Student: Which surface of the target, a bacterial ester cyclase, does this minibinder cover?

Tutor: A largely hydrophobic helical face near the C-terminus, together with neighbouring loops and a bit of strand. All the structures and binding effects here come from computer prediction, not measurement.

Student: Here is the target: MTSSHIRAVVESFYADVWNRHDKSKIPALLRDNFTFRGSLGQAKVGHEGFGSYVDFVHSALASYRCDILDLVVEDSKAFARMRFSGIHRGEFFGYQPTSKPVEWLGSALFSFDGEKVADLWVLGDVYGLLQLLEKNAND

And here is the 92-residue binder, our first parent sequence: GRKLTKKEKRDNVNAIKVMREVKKAFLEAIKKPPGEREADLKEIQKIIMKIKNSDAKVPMPLALHMYQNGDLSDKDFIERVDGIIKEVKDEN

Predicted structure:
């Protein structure tokens, strides 16, 4: 497995699965027993659990985007510095929608098993996001 | 720091009551297996959102998020809520 393949998988994961909301790409990118720990909710296992998480985030945030700011690949791992953004259109962290933009930063550590992602660990600036949601709710 | 107004002290008392309600609901939820707590944790989130005009307003939903994300054990979450209650009490 080459670093070019790893970069392509990470880029497709965000561009296709997330930004285009194309869950049909999940089987090609993620191992069947893929494990996911996200910054926005409970850990998920498998394609169905992860796909439901993707659907939830899009339901809460219109025009949701994951933008890669930096991508470092070494061996079977990739680390991405990320920007997440969208428009608050549904209930999110208990906050009712405000139709205001939200944005937060985070980092994602991908661990590969062969050609597919086996585990994704995401740490987001949830404190900053919660402060923004509270500020928007009181404006 | 500045001295709290009577309204701010009252809001802090109400926040403490809400956090105690959260703790009570959480103690009931953890009697269930981990996979059976999702509805309970949604109710706890609703209770947390009742906190108003308090320094607990952001730390409480953050603690719930950390718990749901696996960063806090059952015991860690309880200790975190107790710590936030203590901080709010100490300011009052």
């Amino acid at each position: 497995m080459t670093s070019s393949h790893i970069r392509a998988v990470v880029e497709s994961f965000y561009a296709d699965v997330w930004n285009r909301h194309d869950k049909s790409k999940i089987p090609a990118l993620l191992r069947d027993n893929f494990t996911f720990r996200g910054s926005l909710g409970q850990a998920k296992v498998g394609h169905e659990g992860f796909g439901s998480y993707v659907d939830f985030v899009h339901s809460a945030l219109a025009s949701y985007r994951c933008d890669i700011l930096d991508l470092v690949v070494e061996d079977s791992k990739a680390f991405a510095r990320m920007r997440f953004s969208g428009i608050h259109r549904g209930e999110f962290f208990g906050y009712q929608p405000t139709s205001k933009p939200v944005e937060w930063l985070g980092s994602a550590l991908f661990s590969f098993d062969g050609e597919k992602v086996a585990d994704l660990w995401v740490l987001g600036d949830v404190y900053g996001l919660l402060q923004l949601l509270e500020k928007n709710a009181n404006d | 720091g500045r001295k709290l107004t009577k309204k701010e002290k009252r809001d802090n008392v109400n926040a403490i009551k809400v956090m105690r309600e959260v703790k009570k609901a959480f103690l009931e939820a953890i009697k269930k297996p981990p996979g059976e707590r999702e509805a309970d944790l949604k109710e706890i989130q609703k209770i947390i959102m009742k906190i108003k005009n308090s320094d607990a307003k952001v730390p409480m939903p953050l603690a719930l998020h950390m718990y749901q994300n696996g960063d806090l054990s059952d015991k860690d979450f309880i200790e975190r809520v107790d710590g936030i209650i203590k901080e709010v009490k100490d300011e009052n």

Every swap is in the binder, and the partners I name are the target's. The first candidate has His65Val, Gln68His and Asn69Asp, all in helix 3. His65 hydrogen-bonds to the Ser39 backbone and rests against Ser39, Leu40, Phe93 and Val126. Gln68 touches Gln42, and Asn69 hydrogen-bonds to the Gly38 backbone. What happens to binding?

Tutor: Predicted binding falls sharply, and no reliable pose emerges. Valine cannot make histidine's side-chain hydrogen bond, which may matter, but the swaps can't be judged separately.

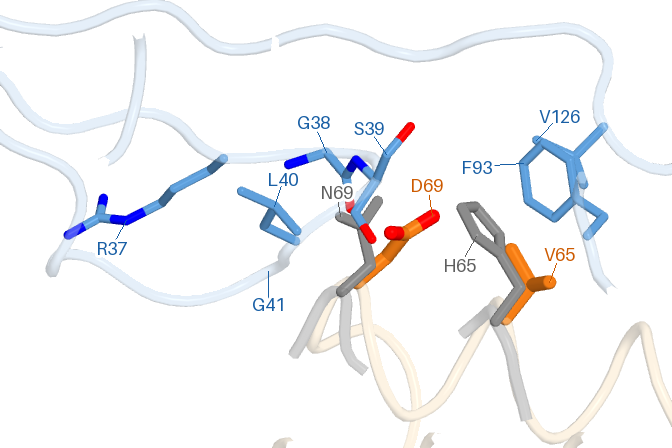
His65Val and Asn69Asp near the target's Gly38, Ser39 and Phe93, with old side chains gray, new ones orange and target residues blue. Dashes in these pictures mark polar contacts in a single prediction; the text counts only contacts that most of the models share.

Student: Would Lys57Asp, Gln68Thr and Asn69Asp be preferred over the parent sequence? Lys57 lies against the target's Glu134, while the other two meet Gln42 and Gly38.

Tutor: No, the parent is predicted to bind far better, and this candidate's placement is uncertain. An aspartate beside Glu134 could be repelled, though Asn69Asp, shared with the previous candidate, is also a suspect.

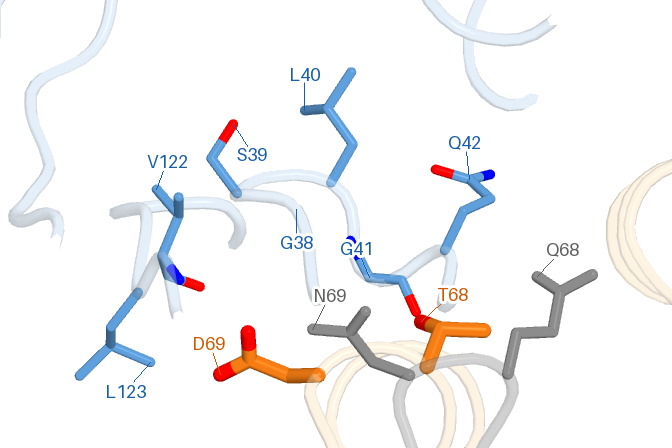
Asn69Asp and Gln68Thr beside the target's Gly38 to Gln42.

Student: Does Lys57Trp alone, at that Glu134 contact, strengthen or weaken binding?

Tutor: It is predicted to weaken it greatly, leaving no dependable pose. A flexible, positive lysine probably suits the acidic neighbour better than a bulky ring does.

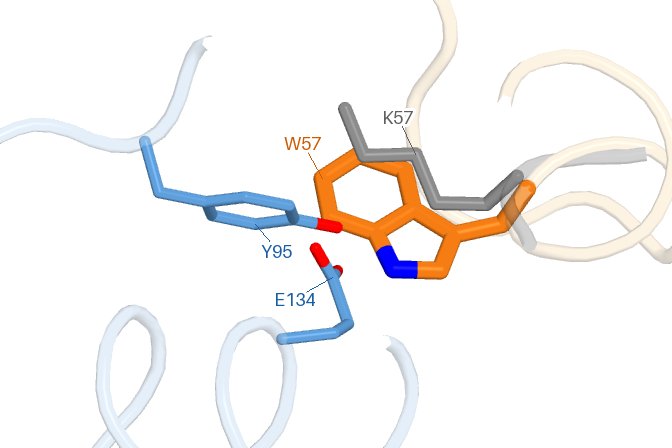
Lys57Trp laid onto the parent's pose, near the target's Tyr95 and Glu134.

Student: Binder Leu62 sits against Val126, Tyr127 and Leu130. Can I order Leu62Val without worrying about losing binding?

Tutor: No, predicted binding drops. Valine keeps Tyr127 and Leu130 but loses Val126, so this hydrophobic patch seems to need leucine's reach.

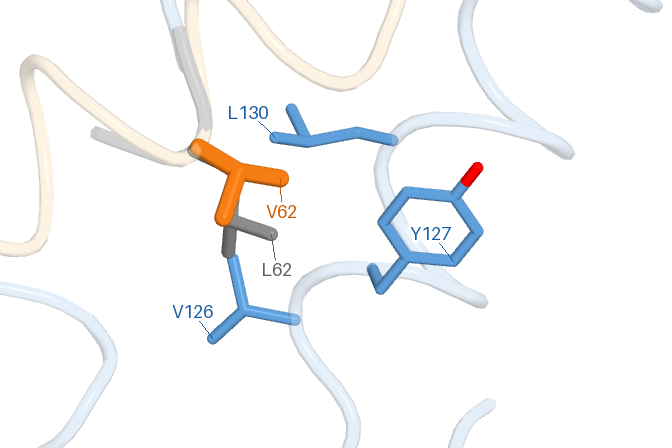
Leu62Val against the target's Val126, Tyr127 and Leu130.

Student: Is Leu41Met with Lys57Asn and Leu62Val an improvement? Leu41, in helix 2, only grazes the target's Gln42; the others touch Glu134 and that hydrophobic patch.

Tutor: No, it is a large predicted step backward, with no trustworthy pose. Leu62Val alone costs less, so the other swaps presumably add harm, perhaps by removing the charge at 57.

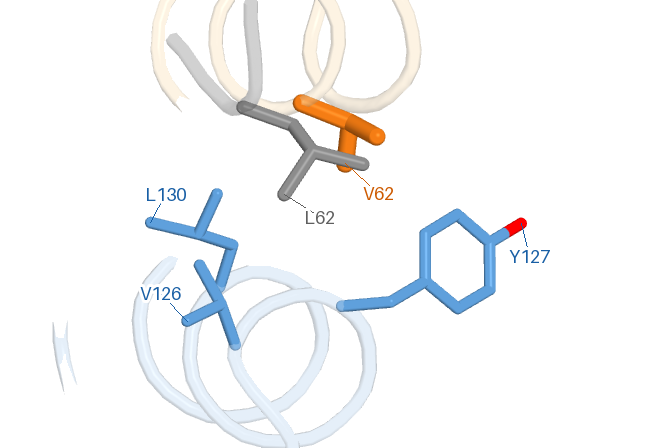
Leu62Val in this candidate, with the target's Val126, Tyr127 and Leu130.

Student: Binder Val58 nestles among Tyr127, Leu130 and Gln131. What happens with Val58Asn?

Tutor: Computed binding decreases. Asparagine leaves those partners and just brushes Glu134. Binder Lys57 picks up Gln131, but Leu62 loses Val126, His65 no longer presses on Ser39, and Asn69 loses its hydrogen bond. A polar amide probably fits this greasy spot poorly, unsettling the helix's placement.

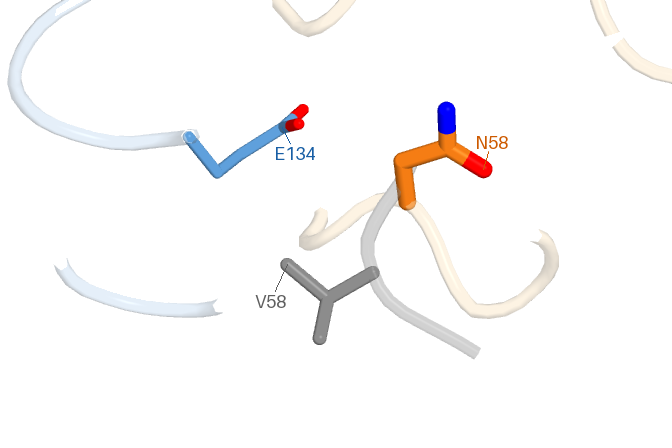
Val58Asn near the target's Glu134, with the old binder laid onto the new pose.

Student: Would Arg2Lys, Asp55Lys and Pro59Leu be preferred? None of the old residues, in a loop and helix 3, has a lasting target contact.

Tutor: No, neither sequence is predicted to bind better, so the parent stays. The new lysines have no steady partner, and Leu59 skims the target's Tyr127. Binder Lys57 gains a salt bridge to Glu134, which Val58 now also touches, while Asn69 loses its hydrogen bond. These changes may cancel.

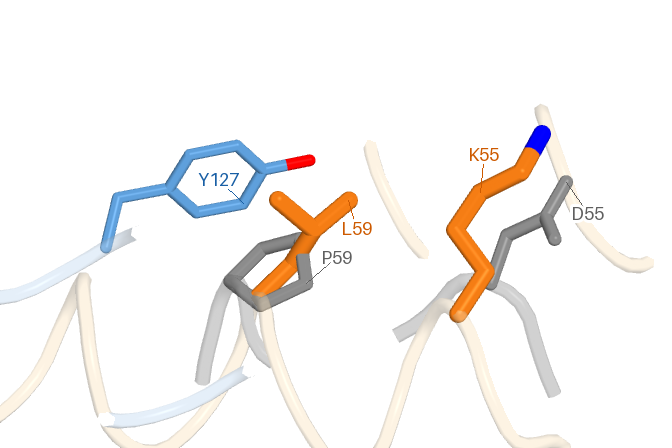
Pro59Leu and Asp55Lys, shown with the target's Tyr127.

Student: Does Val58Ile, at the spot among Tyr127, Leu130 and Gln131, strengthen or weaken binding?

Tutor: It is predicted to strengthen it, and this becomes the parent sequence. Isoleucine keeps those partners and adds Glu134. It is branched and hydrophobic like valine, and its extra carbon plausibly fills the space better here.

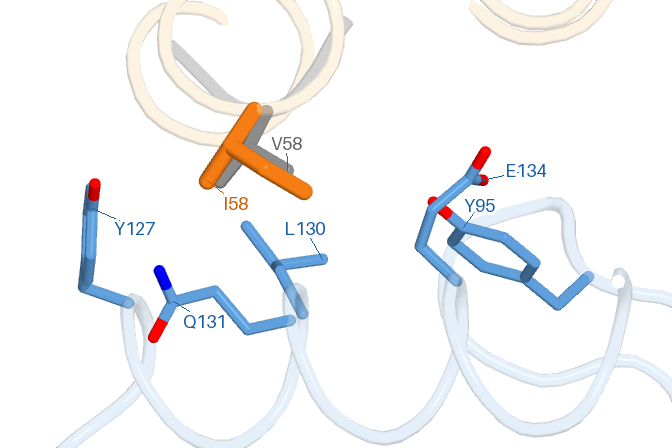
Val58Ile among the target's Tyr127, Leu130, Gln131 and Glu134.

Student: Can I safely order Pro59Leu, Pro61Leu and Lys89Glu? Pro61 touches the target's Leu130; Pro59 and Lys89, the latter in helix 4, have no steady partner.

Tutor: Yes, predicted binding improves, and all three enter the parent sequence. Leu61 reaches Tyr95 as well as Leu130, Leu59 grazes Tyr127, and Glu89 stays out of contact. Binder Ser54 gains a hydrogen bond to Glu134, although Leu62 loses Leu130. Replacing prolines may steady the helix. Pro59Leu appeared in a neutral candidate earlier, which hints at position 61 without isolating it.

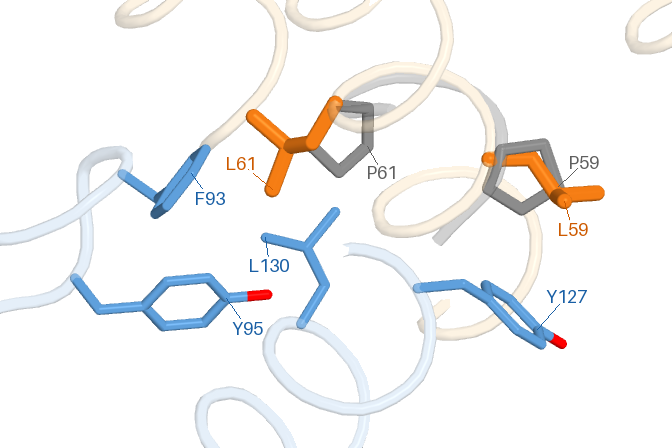
Pro61Leu and Pro59Leu near the target's Phe93, Tyr95, Tyr127 and Leu130.

Student: Is Ser54Asn with His65Val and Asp71Asn an improvement? Ser54 hydrogen-bonds to Glu134, His65 now lies against Leu40, Phe93 and Val126, and Asp71, in a loop, forms a salt bridge with Arg37.

Tutor: No, the prediction is much worse. Asn54 keeps the hydrogen bond, but Val65 retains only Phe93, and neutral Asn71 hardly meets the target's Arg37. The lost ring and lost charge are both plausible causes.

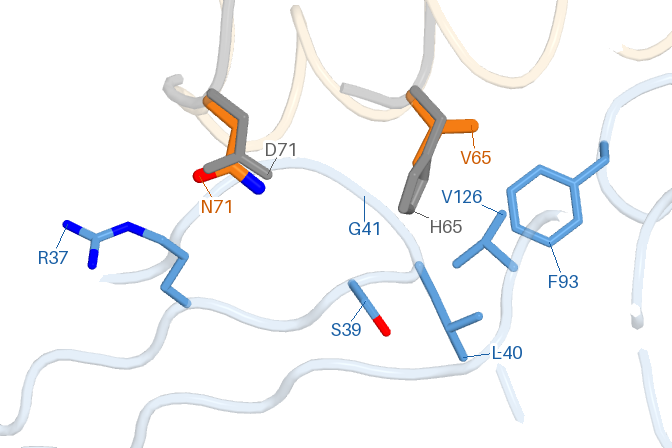
His65Val and Asp71Asn near the target's Arg37, Leu40, Phe93 and Val126.

Student: What happens with Met49Arg, Leu61Met and Gln68Asn? Met49, in helix 2, covers Gly94 and Tyr95, Leu61 touches Tyr95 and Leu130, and Gln68 now just brushes Gly41.

Tutor: Predicted binding decreases. Arg49 makes a salt bridge with the target's Glu91 and hydrogen-bonds to the Gly94 backbone, yet both it and Met61 lose Tyr95. Asn68 has no steady partner. Binder Leu62 regains Leu130, while Gln45 loses Phe93. Perhaps the new polar links cannot repay the lost aromatic packing.

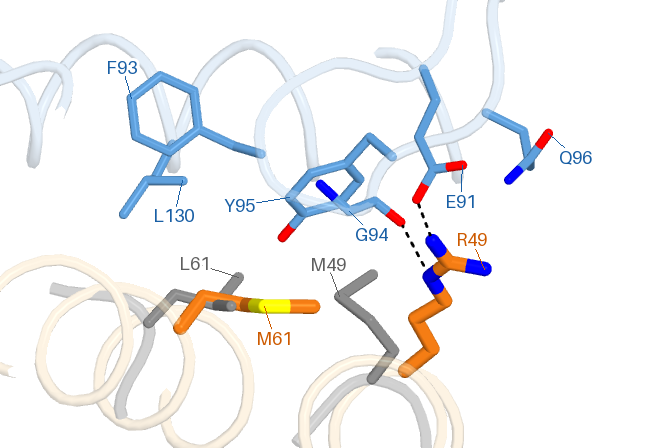
Met49Arg and Leu61Met near the target's Glu91, Gly94, Tyr95 and Leu130.

Student: Binder Ile58 touches Tyr127, Leu130, Gln131 and Glu134. Would Ile58Met be preferred?

Tutor: No, the parent is predicted to bind better. Methionine loses Tyr127, and binder Lys57 stops resting on Glu134. Being hydrophobic seems insufficient here; a compact, branched shape probably matters too.

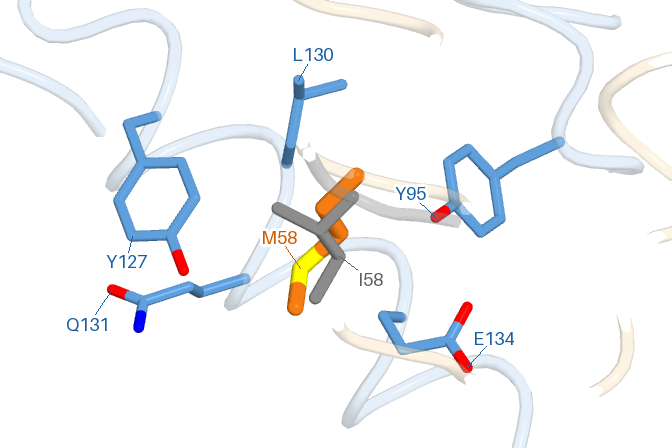
Ile58Met among the target's Tyr127, Leu130, Gln131 and Glu134.

Student: Do Asn14Gln, Ile58Val and Leu61Val strengthen or weaken binding? Asn14, in helix 1, has no steady partner, Ile58 has those just named, and Leu61 meets Tyr95 and Leu130.

Tutor: They are predicted to strengthen it, giving a new parent sequence. Gln14 remains out of contact, Val58 keeps isoleucine's partners, and Val61 trades Tyr95 for Phe93 while holding Leu130. Binder Lys57 gains Tyr95 and Leu62 recovers Leu130, though Gln45 loses Phe93. Smaller side chains may seat the helix better together. Since isoleucine beat valine earlier, the preference at 58 may depend on its neighbours.

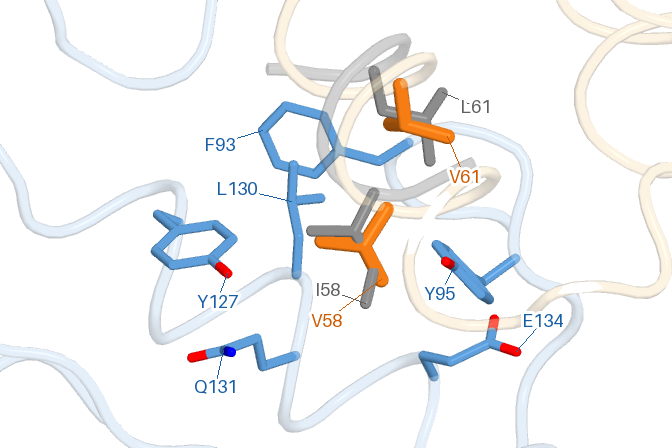
Ile58Val and Leu61Val near the target's Phe93, Tyr95, Tyr127 and Leu130.

Student: Can I order Lys57Ile, Leu62Ala and Asn69Tyr without losing binding? Lys57 touches Tyr95 and forms a salt bridge with Glu134, Leu62 covers Val126, Tyr127 and Leu130, and Asn69 skirts the stretch from Arg37 to Gln42.

Tutor: No, predicted binding drops steeply, with no credible pose. Removing the charge at 57 and shortening 62 both echo earlier losses, and tyrosine might crowd the target's loop, but their shares are unknown.

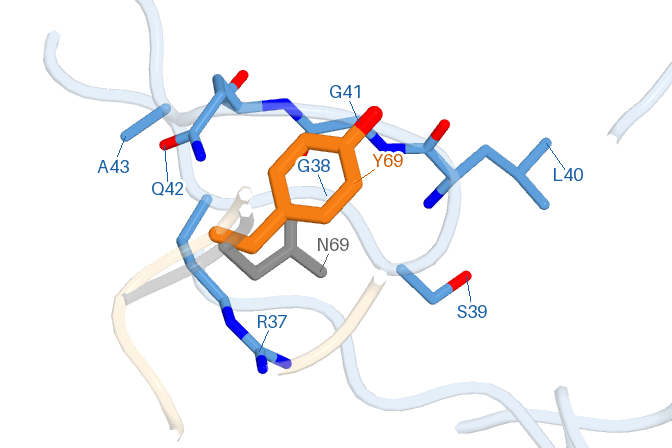
Asn69Tyr laid onto the parent's pose, beside the target's Arg37 to Ala43.

Student: Binder Gln45, in helix 2, now rests only on Gly94. Is Gln45Ser an improvement?

Tutor: No, the predictions are roughly equal, and glutamine stays. Serine scarcely reaches the target's Gly94, which suggests that contact contributes little.

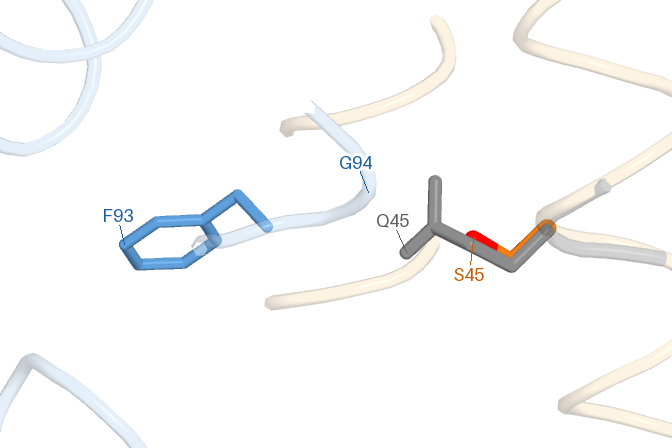
Gln45Ser beside the target's Phe93 and Gly94.

Student: What happens with Ser54Tyr, Val58Glu and Val61Tyr? Ser54 hydrogen-bonds to Glu134 and Asn138, Val58 sits among Tyr127, Leu130, Gln131 and Glu134, and Val61 touches Phe93 and Leu130.

Tutor: Computed binding falls heavily, and the binder has no settled placement. Glutamate would put negative charge on a hydrophobic patch beside the target's Glu134, and the tyrosines may be too large. Any of these could be responsible.

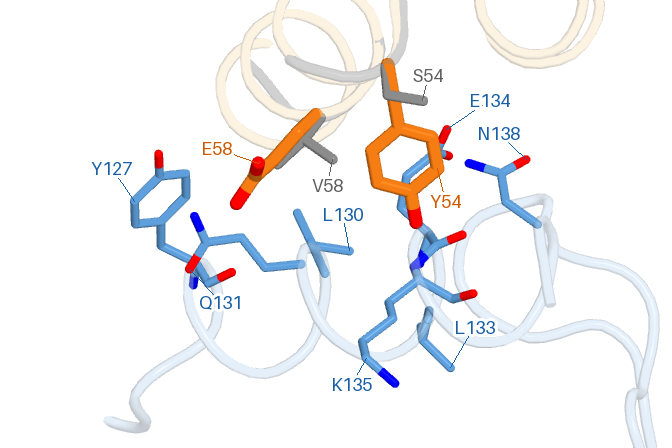
Ser54Tyr and Val58Glu laid onto the parent's pose, near the target's Tyr127, Leu130, Glu134 and Asn138.

Student: Would Gln45Trp, Val61Phe and Tyr67Arg be preferred? Gln45 touches Gly94, Val61 meets Phe93 and Leu130, and Tyr67, in helix 3, has no lasting target contact.

Tutor: No, the parent is predicted to bind far better. Trp45 moves to Phe93, Phe61 lies against Tyr95 and Leu130, and Arg67 finds no steady partner. Binder Lys57 loses Tyr95, possibly displaced by the phenylalanine ring, but the contacts don't fully explain so large a drop.

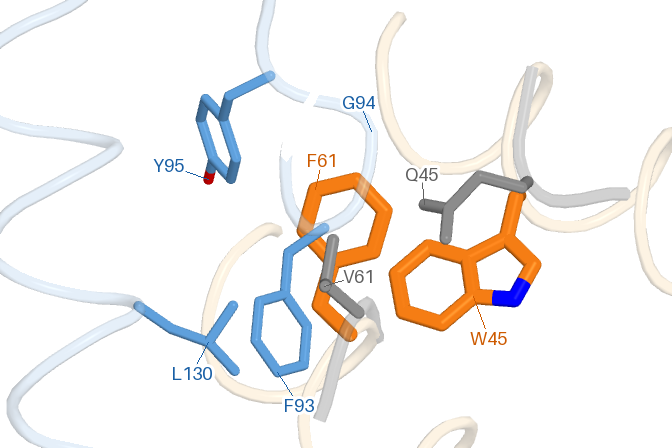
Val61Phe and Gln45Trp near the target's Phe93, Gly94, Tyr95 and Leu130.

Student: Which design comes out best overall?

Tutor: The parent carrying Asn14Gln, Pro59Leu, Pro61Val and Lys89Glu relative to the start, with position 58 back at valine. It is predicted to bind far better than the starting design, through a confidently modelled interface.

Its sequence is: GRKLTKKEKRDNVQAIKVMREVKKAFLEAIKKPPGEREADLKEIQKIIMKIKNSDAKVLMVLALHMYQNGDLSDKDFIERVDGIIKEVEDEN

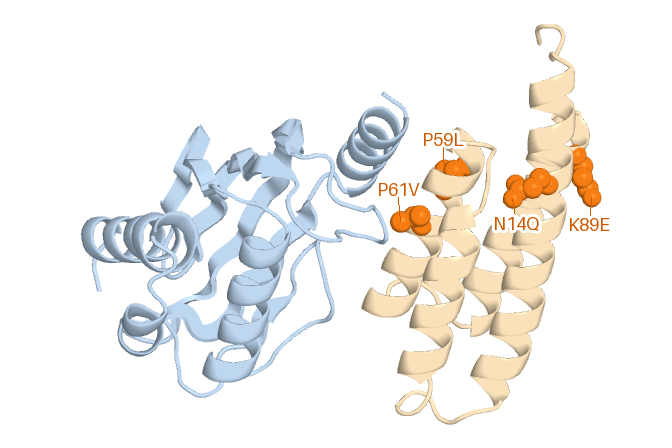
The final complex, with the target pale blue, the binder pale orange and side chains that differ from the start as orange spheres.

Student: So what does this target want from a binder?

Tutor: The predictions favor a helix laying aliphatic side chains on the target's Phe93, Val126, Tyr127 and Leu130. In the binder, that means valine or isoleucine at 58, leucine's reach at 62 and a modest residue such as valine at 61. Leu59 adds contact with Tyr127, and Met49 covers Gly94 and Tyr95, while 45 tolerates serine.

Around that core they favor matched polar partners: Lys57 for the target's Glu134, Ser54 for Glu134 and Asn138, His65 for the Ser39 backbone and nearby hydrophobic residues, and Asp71 for Arg37. Support for the last three comes only from combined swaps.

They disfavor replacing Lys57, putting polar residues or methionine at 58, and shortening 62. With less certainty, they also argue against aromatic rings at 61, valine at 65 and aspartate at 69.